# Fitting a minibinder to a CarD family regulator

A binder at this site faces a problem of mixed chemistry: it must cover greasy and aromatic side chains while satisfying a β-strand's backbone and accommodating nearby charges. The target is a CarD family transcriptional regulator from Lachnospiraceae, possibly just one domain of it. All structures here are models, so every effect on binding is a prediction rather than a measurement.

Target sequence: MFEIGAYIVYGDNGVCQVEKIGGLQLAGADKEKLYYTLRPYYDKEGVIYTPVDNHRVTMREIITKEEARHLIDEISTIEVLQDKGKKQSEEEYKEIVRKCDCRELVKVIKTIYFRKQKRLKEGKKVISLDERYFKIAEDNLYGELGVVFQVEKRKIKDVVIGQLKERKKEEKN

Starting binder, 63 residues: MEEIKRLLRELLEEFFRRVRRRQRRQKRDDGGIYLNRKDRIEMERLYRIAIFFIRKEEERERQ

Backbone model:
């Protein structure tokens, strides 16, 4: 059970802060259940109420600073997904996003980043599905890391993209 | 006064039905209740009205 004040990832809604734990006196709520009151980090005017035992949504604490530093250092070595080009399954991307796993999100970002670069060099159009899930993966990953390090998402993006370019240099292929 | 309490309950239930319908259209039928800024303002207004009438009923009962 998360504590009040904890930062958690709440499914594809991104990082929220636990504001309250208790029974919910709202119409439509189950009066016998305990609920989290969640404040979306990037949408302070919204609120989410969810049962503390809601198994239909992935809930976890944000990763630690140490875990985040290790992830960033490993970006260059994390393997990409199998390159299927236009045949990439939306269900594959959906499952990865649903898991809310930072390492898996890095795989999506790397895969799409390098495929896009290759296709642009060849004069080909970008893949629409890739663009959609690239944005989702970036928002989720950079959103979480931004909270972990208390910096803007843009600064996280600069670091991540820099690591992707560093992979190219170190491999010397 | 029981009629007023029933009406307020019905208004709150209709509010949450509308919220749940929107959540279904957005494919968010996952057990959570998602309120945006407009939802929160409307909900607070309805609860303020309910509290007002509860307090008036308590004053009447004391007399």
């Amino acid at each position: 059970m998360f504590e009040i004040g904890a930062y958690i990832v709440y499914g594809d809604n991104g990082v929220c802060q636990v504001e309250k734990i208790g029974g919910l006196q709202l119409a439509g709520a189950d009066k016998e259940k305990l609920y989290y009151t969640l404040r979306p980090y990037y949408d302070k005017e919204g609120v989410i109420y969810t049962p503390v035992d809601n198994h239909r949504v992935t809930m976890r604490e944000i990763i630690t600073k140490e875990e985040a530093r290790h992830l960033i250092d490993e970006i260059s070595t994390i393997e990409v997904l199998q390159d299927k080009g236009k045949k990439q399954s939306e269900e594959e991307y959906k499952e990865i996003v649903r898991k809310c796993d930072c390492r898996e999100l890095v795989k999506v970002i790397k895969t799409i980043y390098f495929r896009k670069q290759k296709r642009l060099k060849e004069g080909k159009k970008v893949i629409s599905l890739d663009e959609r899930y690239f944005k989702i993966a970036e928002d989720n990953l950079y959103g979480e890391l931004g909270v972990v390090f208390q910096v803007e998402k843009r600064k996280i993006k600069d670091v991540v993209i820099g690591q992707l370019k560093e992979r190219k240099k170190e491999e010397k292929n | 006064m029981e009629e007023i309490k029933r009406l307020l309950r019905e208004l709150l239930e209709e509010f949450f039905r509308r919220v749940r319908r929107r959540q279904r259209r957005q494919k968010r039928d996952d057990g959570g209740i998602y309120l945006n800024r407009k939802d929160r303002i409307e909900m607070e207004r309805l609860y303020r009205i309910a509290i007002f009438f509860i307090r008036k009923e308590e004053e009447r009962e004391r007399q």

The binder's short strand, residues 33–35, pairs with the target's V47–Y49 stretch. A loop precedes it, and a helix lies on either side. Every change is made in the binder, and each mutant is built from and compared with the best design so far.

## 1. L12I + G31E + L35F

What follows from changing the first helix, loop and strand together? The mutant ranks far lower, and no reliable pose emerges. Binder L35 had hydrogen-bonded to the backbone of target V47 while resting against V47 and Y49. Phenylalanine may fit poorly there, or glutamate may strain the loop at binder G31; the two effects cannot be separated.

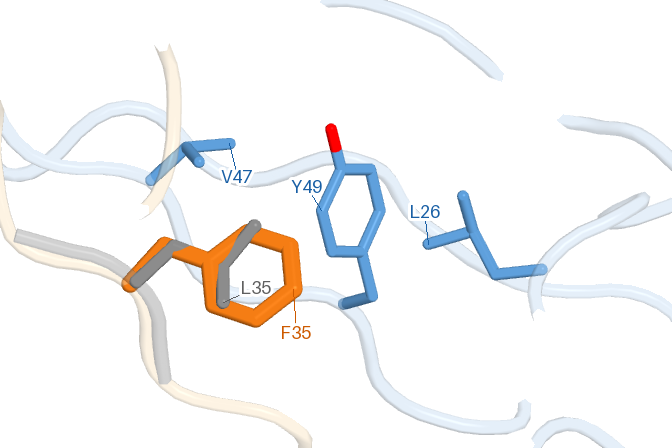
L35F near target L26, V47 and Y49, with the old side chain gray, the new one orange and target residues blue. The close-ups each come from a single predicted structure, whose polar contacts are dashed; the discussion ignores those that don't recur across predictions.

## 2. D30L + R37K + Y47F

How does the binder fare with these replacements? Predicted affinity drops sharply, and the model cannot place it confidently. Leucine removes the charge of binder D30, beside target N54 and V57. Lysine keeps the charge but alters the geometry of binder R37, which formed a salt bridge with target E45. Phenylalanine lacks the hydroxyl that binder Y47 could offer the backbone of target Q25. Any of these may contribute.

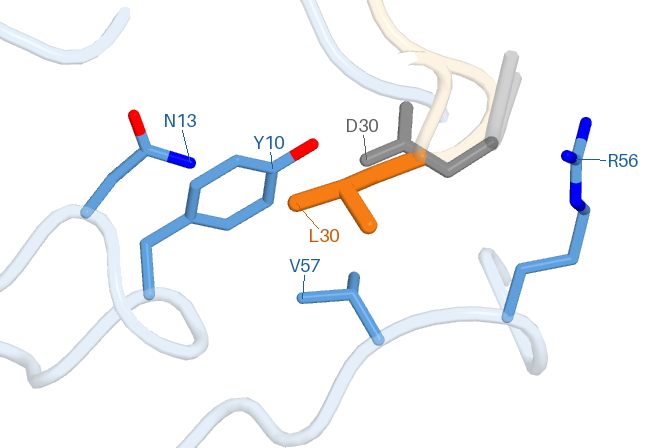
D30L beside target Y10, N13, R56 and V57.

## 3. F16S + L35W + Y47L

What if two aromatic rings leave the helices and one joins the strand? The modelled interface deteriorates severely, leaving no dependable pose. Binder F16 and Y47 both lay against target L26, so smaller replacements plausibly uncover that greasy patch. Tryptophan also demands much more room than leucine beside target V47 and Y49.

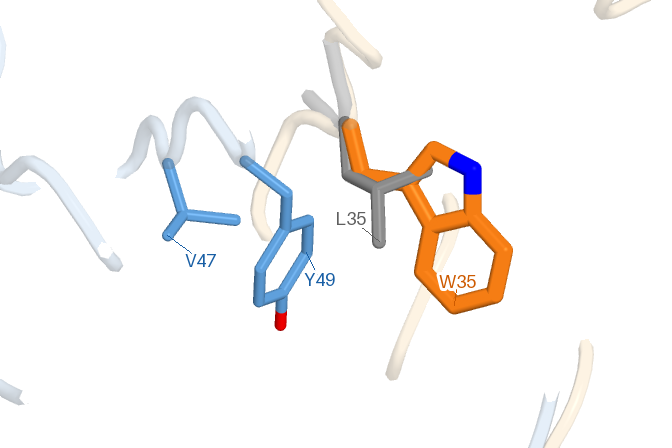
L35W next to target V47 and Y49.

## 4. R20K + L35I + N36F

How do two conservative changes and a new ring perform? This mutant ranks much lower, with its placement unresolved. Binder R20 and N36 only grazed the target, which makes L35 a natural suspect. Isoleucine branches closer to the backbone than leucine and may meet target V47 and Y49 differently, although the new phenylalanine could also be responsible.

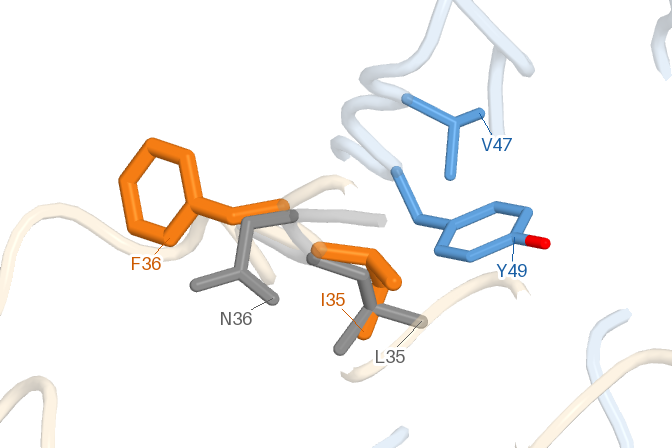
L35I + N36F, shown with target V47 and Y49.

## 5. R17D + L35A + R37Y

Does affinity rise or fall with this combination? It is expected to fall, and the pose shifts. Binder A35 keeps the backbone bond to target V47 but loses the side-chain contact with it. Binder Y37 bonds to the backbone of target E45 in place of the salt bridge, while position 17 remains off the interface. Binder F16 also leaves target L26 and A27. New salt bridges, binder D29 to target R56 and binder R40 to target E19, apparently do not compensate.

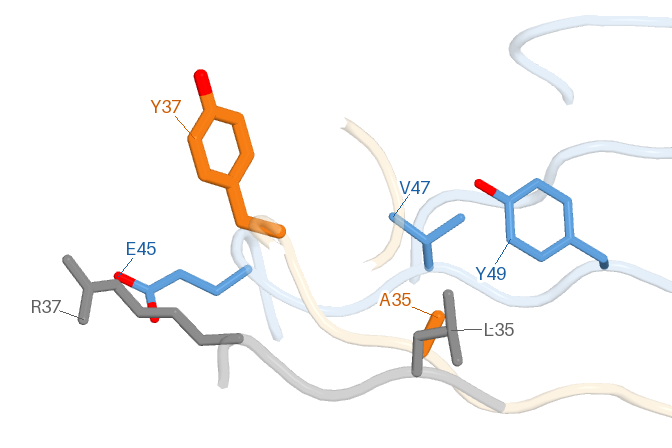
L35A + R37Y near target E45, V47 and Y49.

## 6. L12D + E13G + I33L

Where does a reworked first helix plus an isomer swap in the strand place the design? It ranks lower. Binder L33 retains the backbone pairing and side-chain contact with target Y49, and binder D12 even gains contacts with target L26 and A27. The contacts therefore do not explain the decline, though glycine at 13 may weaken the helix.

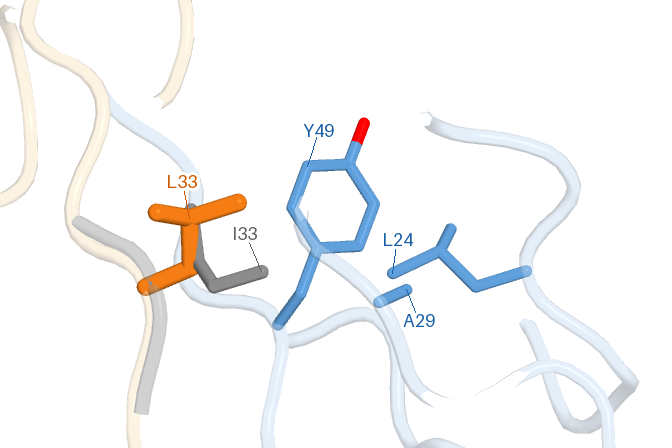
I33L among target L24, A29 and Y49.

## 7. L12A + Y34D + L35Y

What happens when the strand's tyrosine moves along by one position and residue 12 shrinks? The changes are expected to reduce affinity greatly, and no trustworthy complex forms. Binder Y34 had lain against target Y10, N13 and I48 and hydrogen-bonded to N13. Aspartate offers little of that surface, while tyrosine at 35 again puts a ring where leucine fitted.

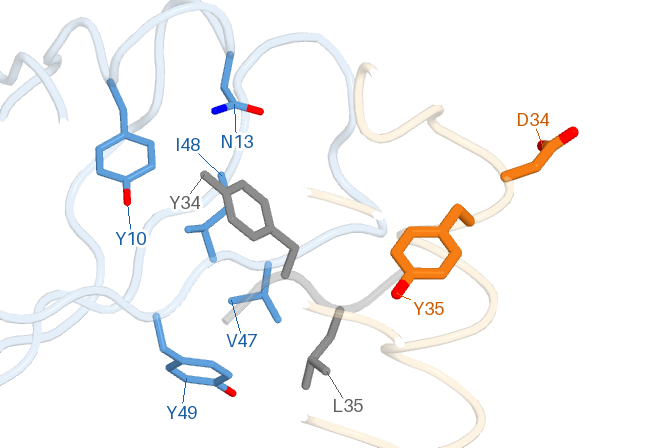
L35Y + Y34D laid onto the earlier design's pose, with target Y10, N13, V47, I48 and Y49.

## 8. L12Y + D30N + I33Y

What do two tyrosines and an amide do? The modelled interface improves, and this becomes the best design so far. Binder N30 keeps its contacts with target N54 and V57 and now also touches and hydrogen-bonds to target Y10. Binder Y33 preserves the pairing with target Y49, while binder Y12 merely brushes target Q25.

Nearby, binder D29 gains a salt bridge to target R56. Binder Y34 trades its hydrogen bond to target N13 for one to D43 and leaves Y10, and binder R28 also releases target N13. The loop's new polar contacts may help, but no single change can take the credit.

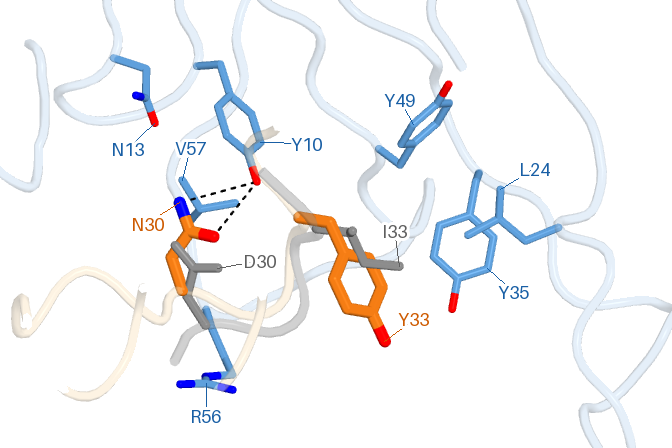
D30N + I33Y with target Y10, N13, Y49, R56 and V57.

## 9. D29S + G32A + Y34G

How do three small side chains serve the loop and strand? The mutant ranks far below the best design so far and has no convincing pose. Serine cannot reproduce binder D29's salt bridge to target R56, and glycine removes the ring that reached target I48 and D43. Alanine at 32 may also restrict the loop as it enters the strand.

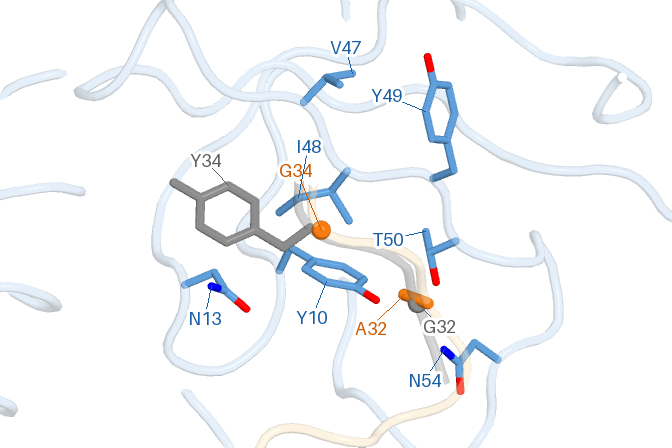
G32A + Y34G near target Y10, N13, I48, Y49 and T50.

## 10. D29N + Y33L + Y34I

What is the effect of a neutral residue 29 and an aliphatic strand? Expected affinity is much reduced. Binder L33 still pairs with target Y49, and I34 still meets target I48, but the hydrogen bond to target D43 disappears. Binder N29 loses both the salt bridge and the backbone bond to target R56. Although binder R28 regains target N13, the result suggests that strand pairing and greasy contact need polar support.

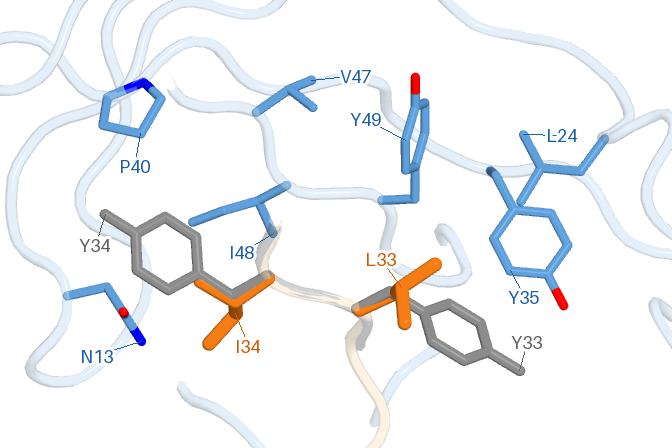
Y33L + Y34I beside target L24, P40, I48 and Y49.

## 11. R9M + D29A + G31Y

How does a more hydrophobic helix and loop compare? The modelled interface deteriorates badly, and the binder's position becomes uncertain. Binder R9 had only skimmed target L26. The loop offers likelier causes: alanine removes the charge facing target R56, and tyrosine adds bulk where glycine passed close to target P51, N54 and R56.

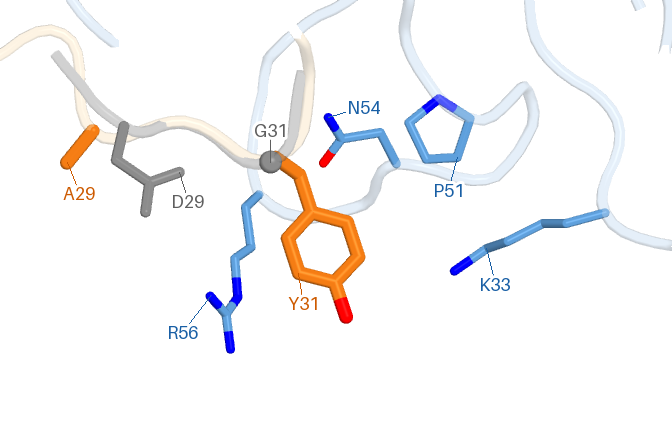
G31Y + D29A near target K33, P51, N54 and R56.

## 12. N30E + G31A + Y34H

What comes of these modest shifts in size? They are expected to reduce affinity substantially. Binder E30 keeps target V57 but loses the bonds to Y10 and N54, and its negative charge approaches target D12. Binder H34 touches target I48 without bonding to D43. Alanine at 31 makes the same faint contacts as glycine, yet binder D29 loses its backbone bond to target R56, perhaps because the loop adjusts.

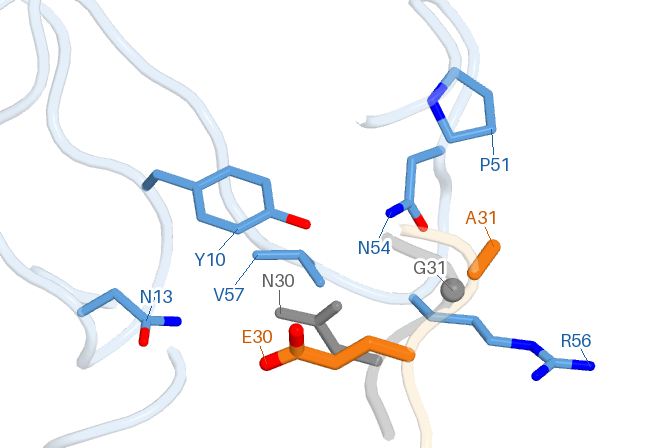
N30E + G31A with target Y10, P51, N54, R56 and V57.

## 13. G32N + L35F + R40I

How do changes spanning the loop, strand and second helix rank? Far lower, without a credible pose. Binder R40 had bonded to the backbone of target E45 and leaned on V47, despite lying near the like charge of target R39. Isoleucine would remove that repulsion but cannot supply a side-chain hydrogen bond. With binder G32 and L35 also replaced, the cause remains open.

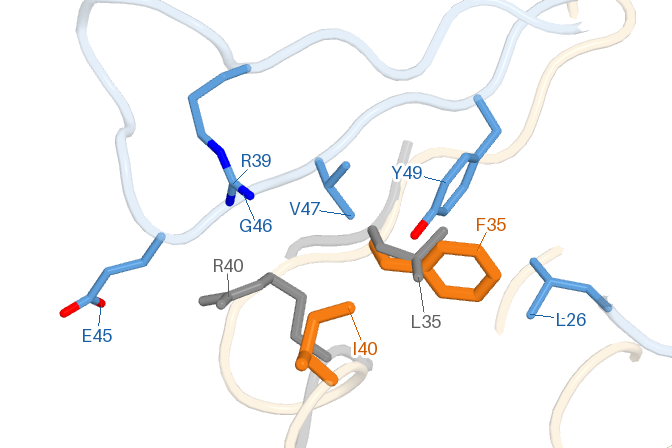
L35F + R40I near target R39, E45, V47 and Y49.

## 14. N30L + L35N + M43A

What if asparagine and leucine trade places while residue 43 is shortened? Predicted affinity falls steeply, and the model settles on no clear arrangement. Leucine at 30 cannot make a side-chain hydrogen bond to target Y10, while asparagine at 35 brings an amide to the greasy surface of target V47. Alanine probably also forfeits binder M43's contact with target Y49.

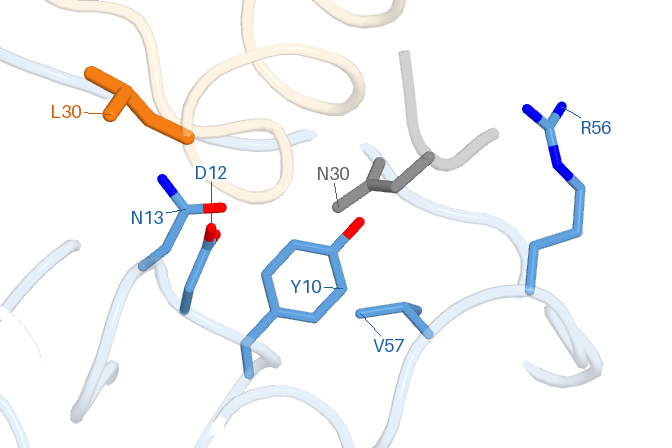
N30L laid onto the earlier design's pose, beside target Y10, D12, N13 and V57.

## 15. E13S + Y33F + R40Y

What results from removing two charges and the strand's first hydroxyl? The modelled interface deteriorates. Binder F33 meets target Y49 just as tyrosine did, so the visible losses lie elsewhere. Binder S13 gives up target L26 and A27, and binder Y40 has no lasting target contact. Arginine's reach to target E45 and V47 may be worth its proximity to target R39.

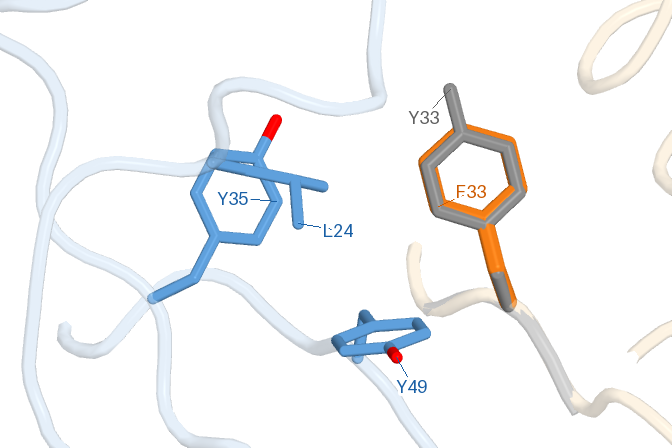
Y33F with target L24, Y35 and Y49.

## 16. Y12E + N30D + Y33S

How does the design respond to two acids and a serine? It ranks lower. Binder S33 keeps the backbone bond to target Y49 but loses the side-chain contact, and binder D30 still bonds to target Y10 but no longer nestles against it. Binder E12 gains hydrogen bonds along the backbone of target Q25–A27, and binder Y34 and Y47 gain contacts too. Those additions apparently cannot offset the poorer cover of the target's tyrosines.

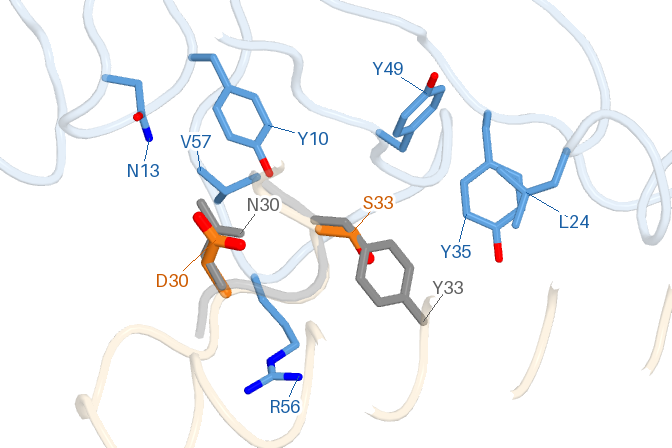
N30D + Y33S near target Y10, Y49, R56 and V57.

## 17. E13L + G31K + Y34W

What do a leucine, a lysine and a larger ring bring? A large loss of affinity is expected, and the pose is unreliable. Lysine at 31 would put bulk and positive charge near target R56, while tryptophan at 34 lacks tyrosine's hydroxyl for target D43. Every replacement tried at either position accompanies a large decline, though always alongside other changes.

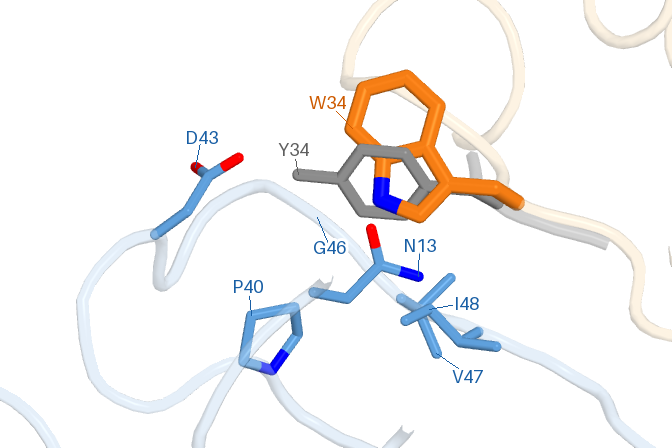
Y34W among target N13, P40, D43, V47 and I48.

## 18. D39E + M43Y + K56R

What happens when all three changes fall in the second helix? They are expected to enhance affinity, and the mutant becomes the best design so far. Binder Y43 lies against target Y49, as methionine did, and its ring may offer a broader, firmer surface. Binder Y12 now rests on target Q25, and binder Y34 on target N13. Positions 39 and 56 make no sustained target contact, so M43Y is the likeliest contributor, although indirect effects remain possible.

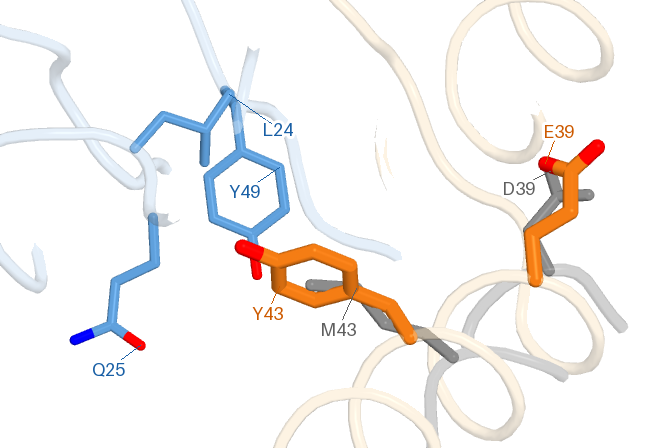
M43Y + D39E, shown with target L24, Q25 and Y49.

## 19. E14A + N36I + E44Q

How do two neutralized acids and a new isoleucine compare? The mutant ranks about the same, so the changes are not kept. None of the new side chains holds a contact with the target, and binder N36 had only grazed target E45. Binder Y12 slips from target Q25 with little apparent cost. These positions seem to tolerate this combination.

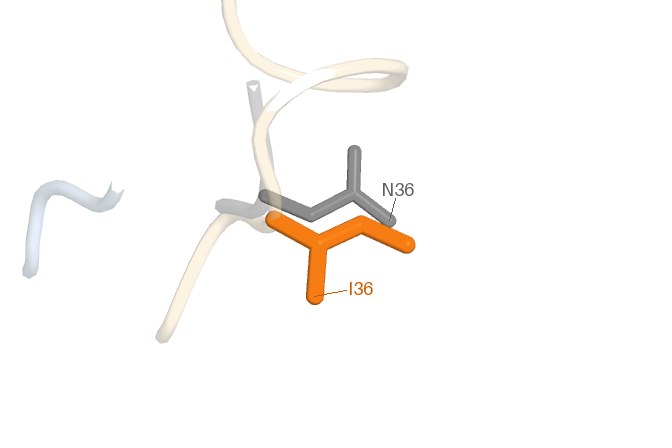
N36I, with no target residue close enough to be drawn.

## The resulting design

The best design overall is mutant 18, carrying L12Y + D30N + I33Y + D39E + M43Y + K56R. It ranks far higher than the start, and its interface is predicted with confidence.

Final sequence: MEEIKRLLRELYEEFFRRVRRRQRRQKRDNGGYYLNRKERIEYERLYRIAIFFIRREEERERQ

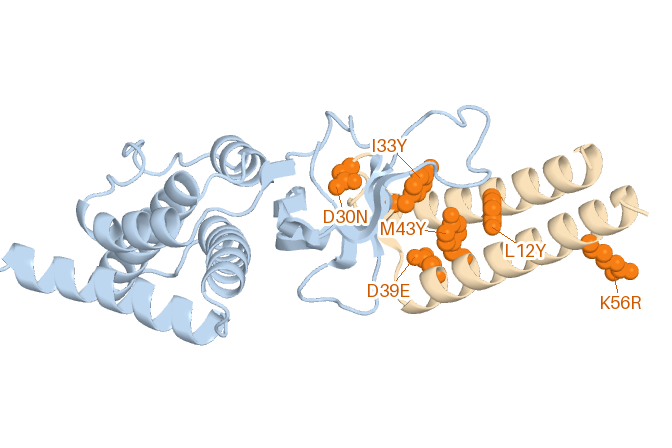
The final complex, with the target pale blue, the binder pale orange and side chains that differ from the start as orange spheres.

Because changes came in groups, the preferences at individual positions are inferences. The predictions favor a binder strand paired with target V47 and Y49, with tyrosine at 33 reaching target L24, tyrosine at 34 covering target N13, P40 and I48 while bonding to D43, and leucine at 35 against target V47 and Y49. Every mutant replacing binder Y34 or L35 ranks lower, whether the new side chain is larger or smaller.

In the binder's loop, the models prefer aspartate at 29 for target R56, asparagine at 30 for target Y10, and glycines at 31 and 32. In its helices, they favor arginines at 37 and 40 for target E45, tyrosine at 43 for target Y49, and aromatic residues at 12, 16 and 47 along target L24–L26. They argue against adding side chains at the loop glycines, placing glutamate at 30 near target D12, or giving up strand side-chain contacts for extra hydrogen bonds at the rim.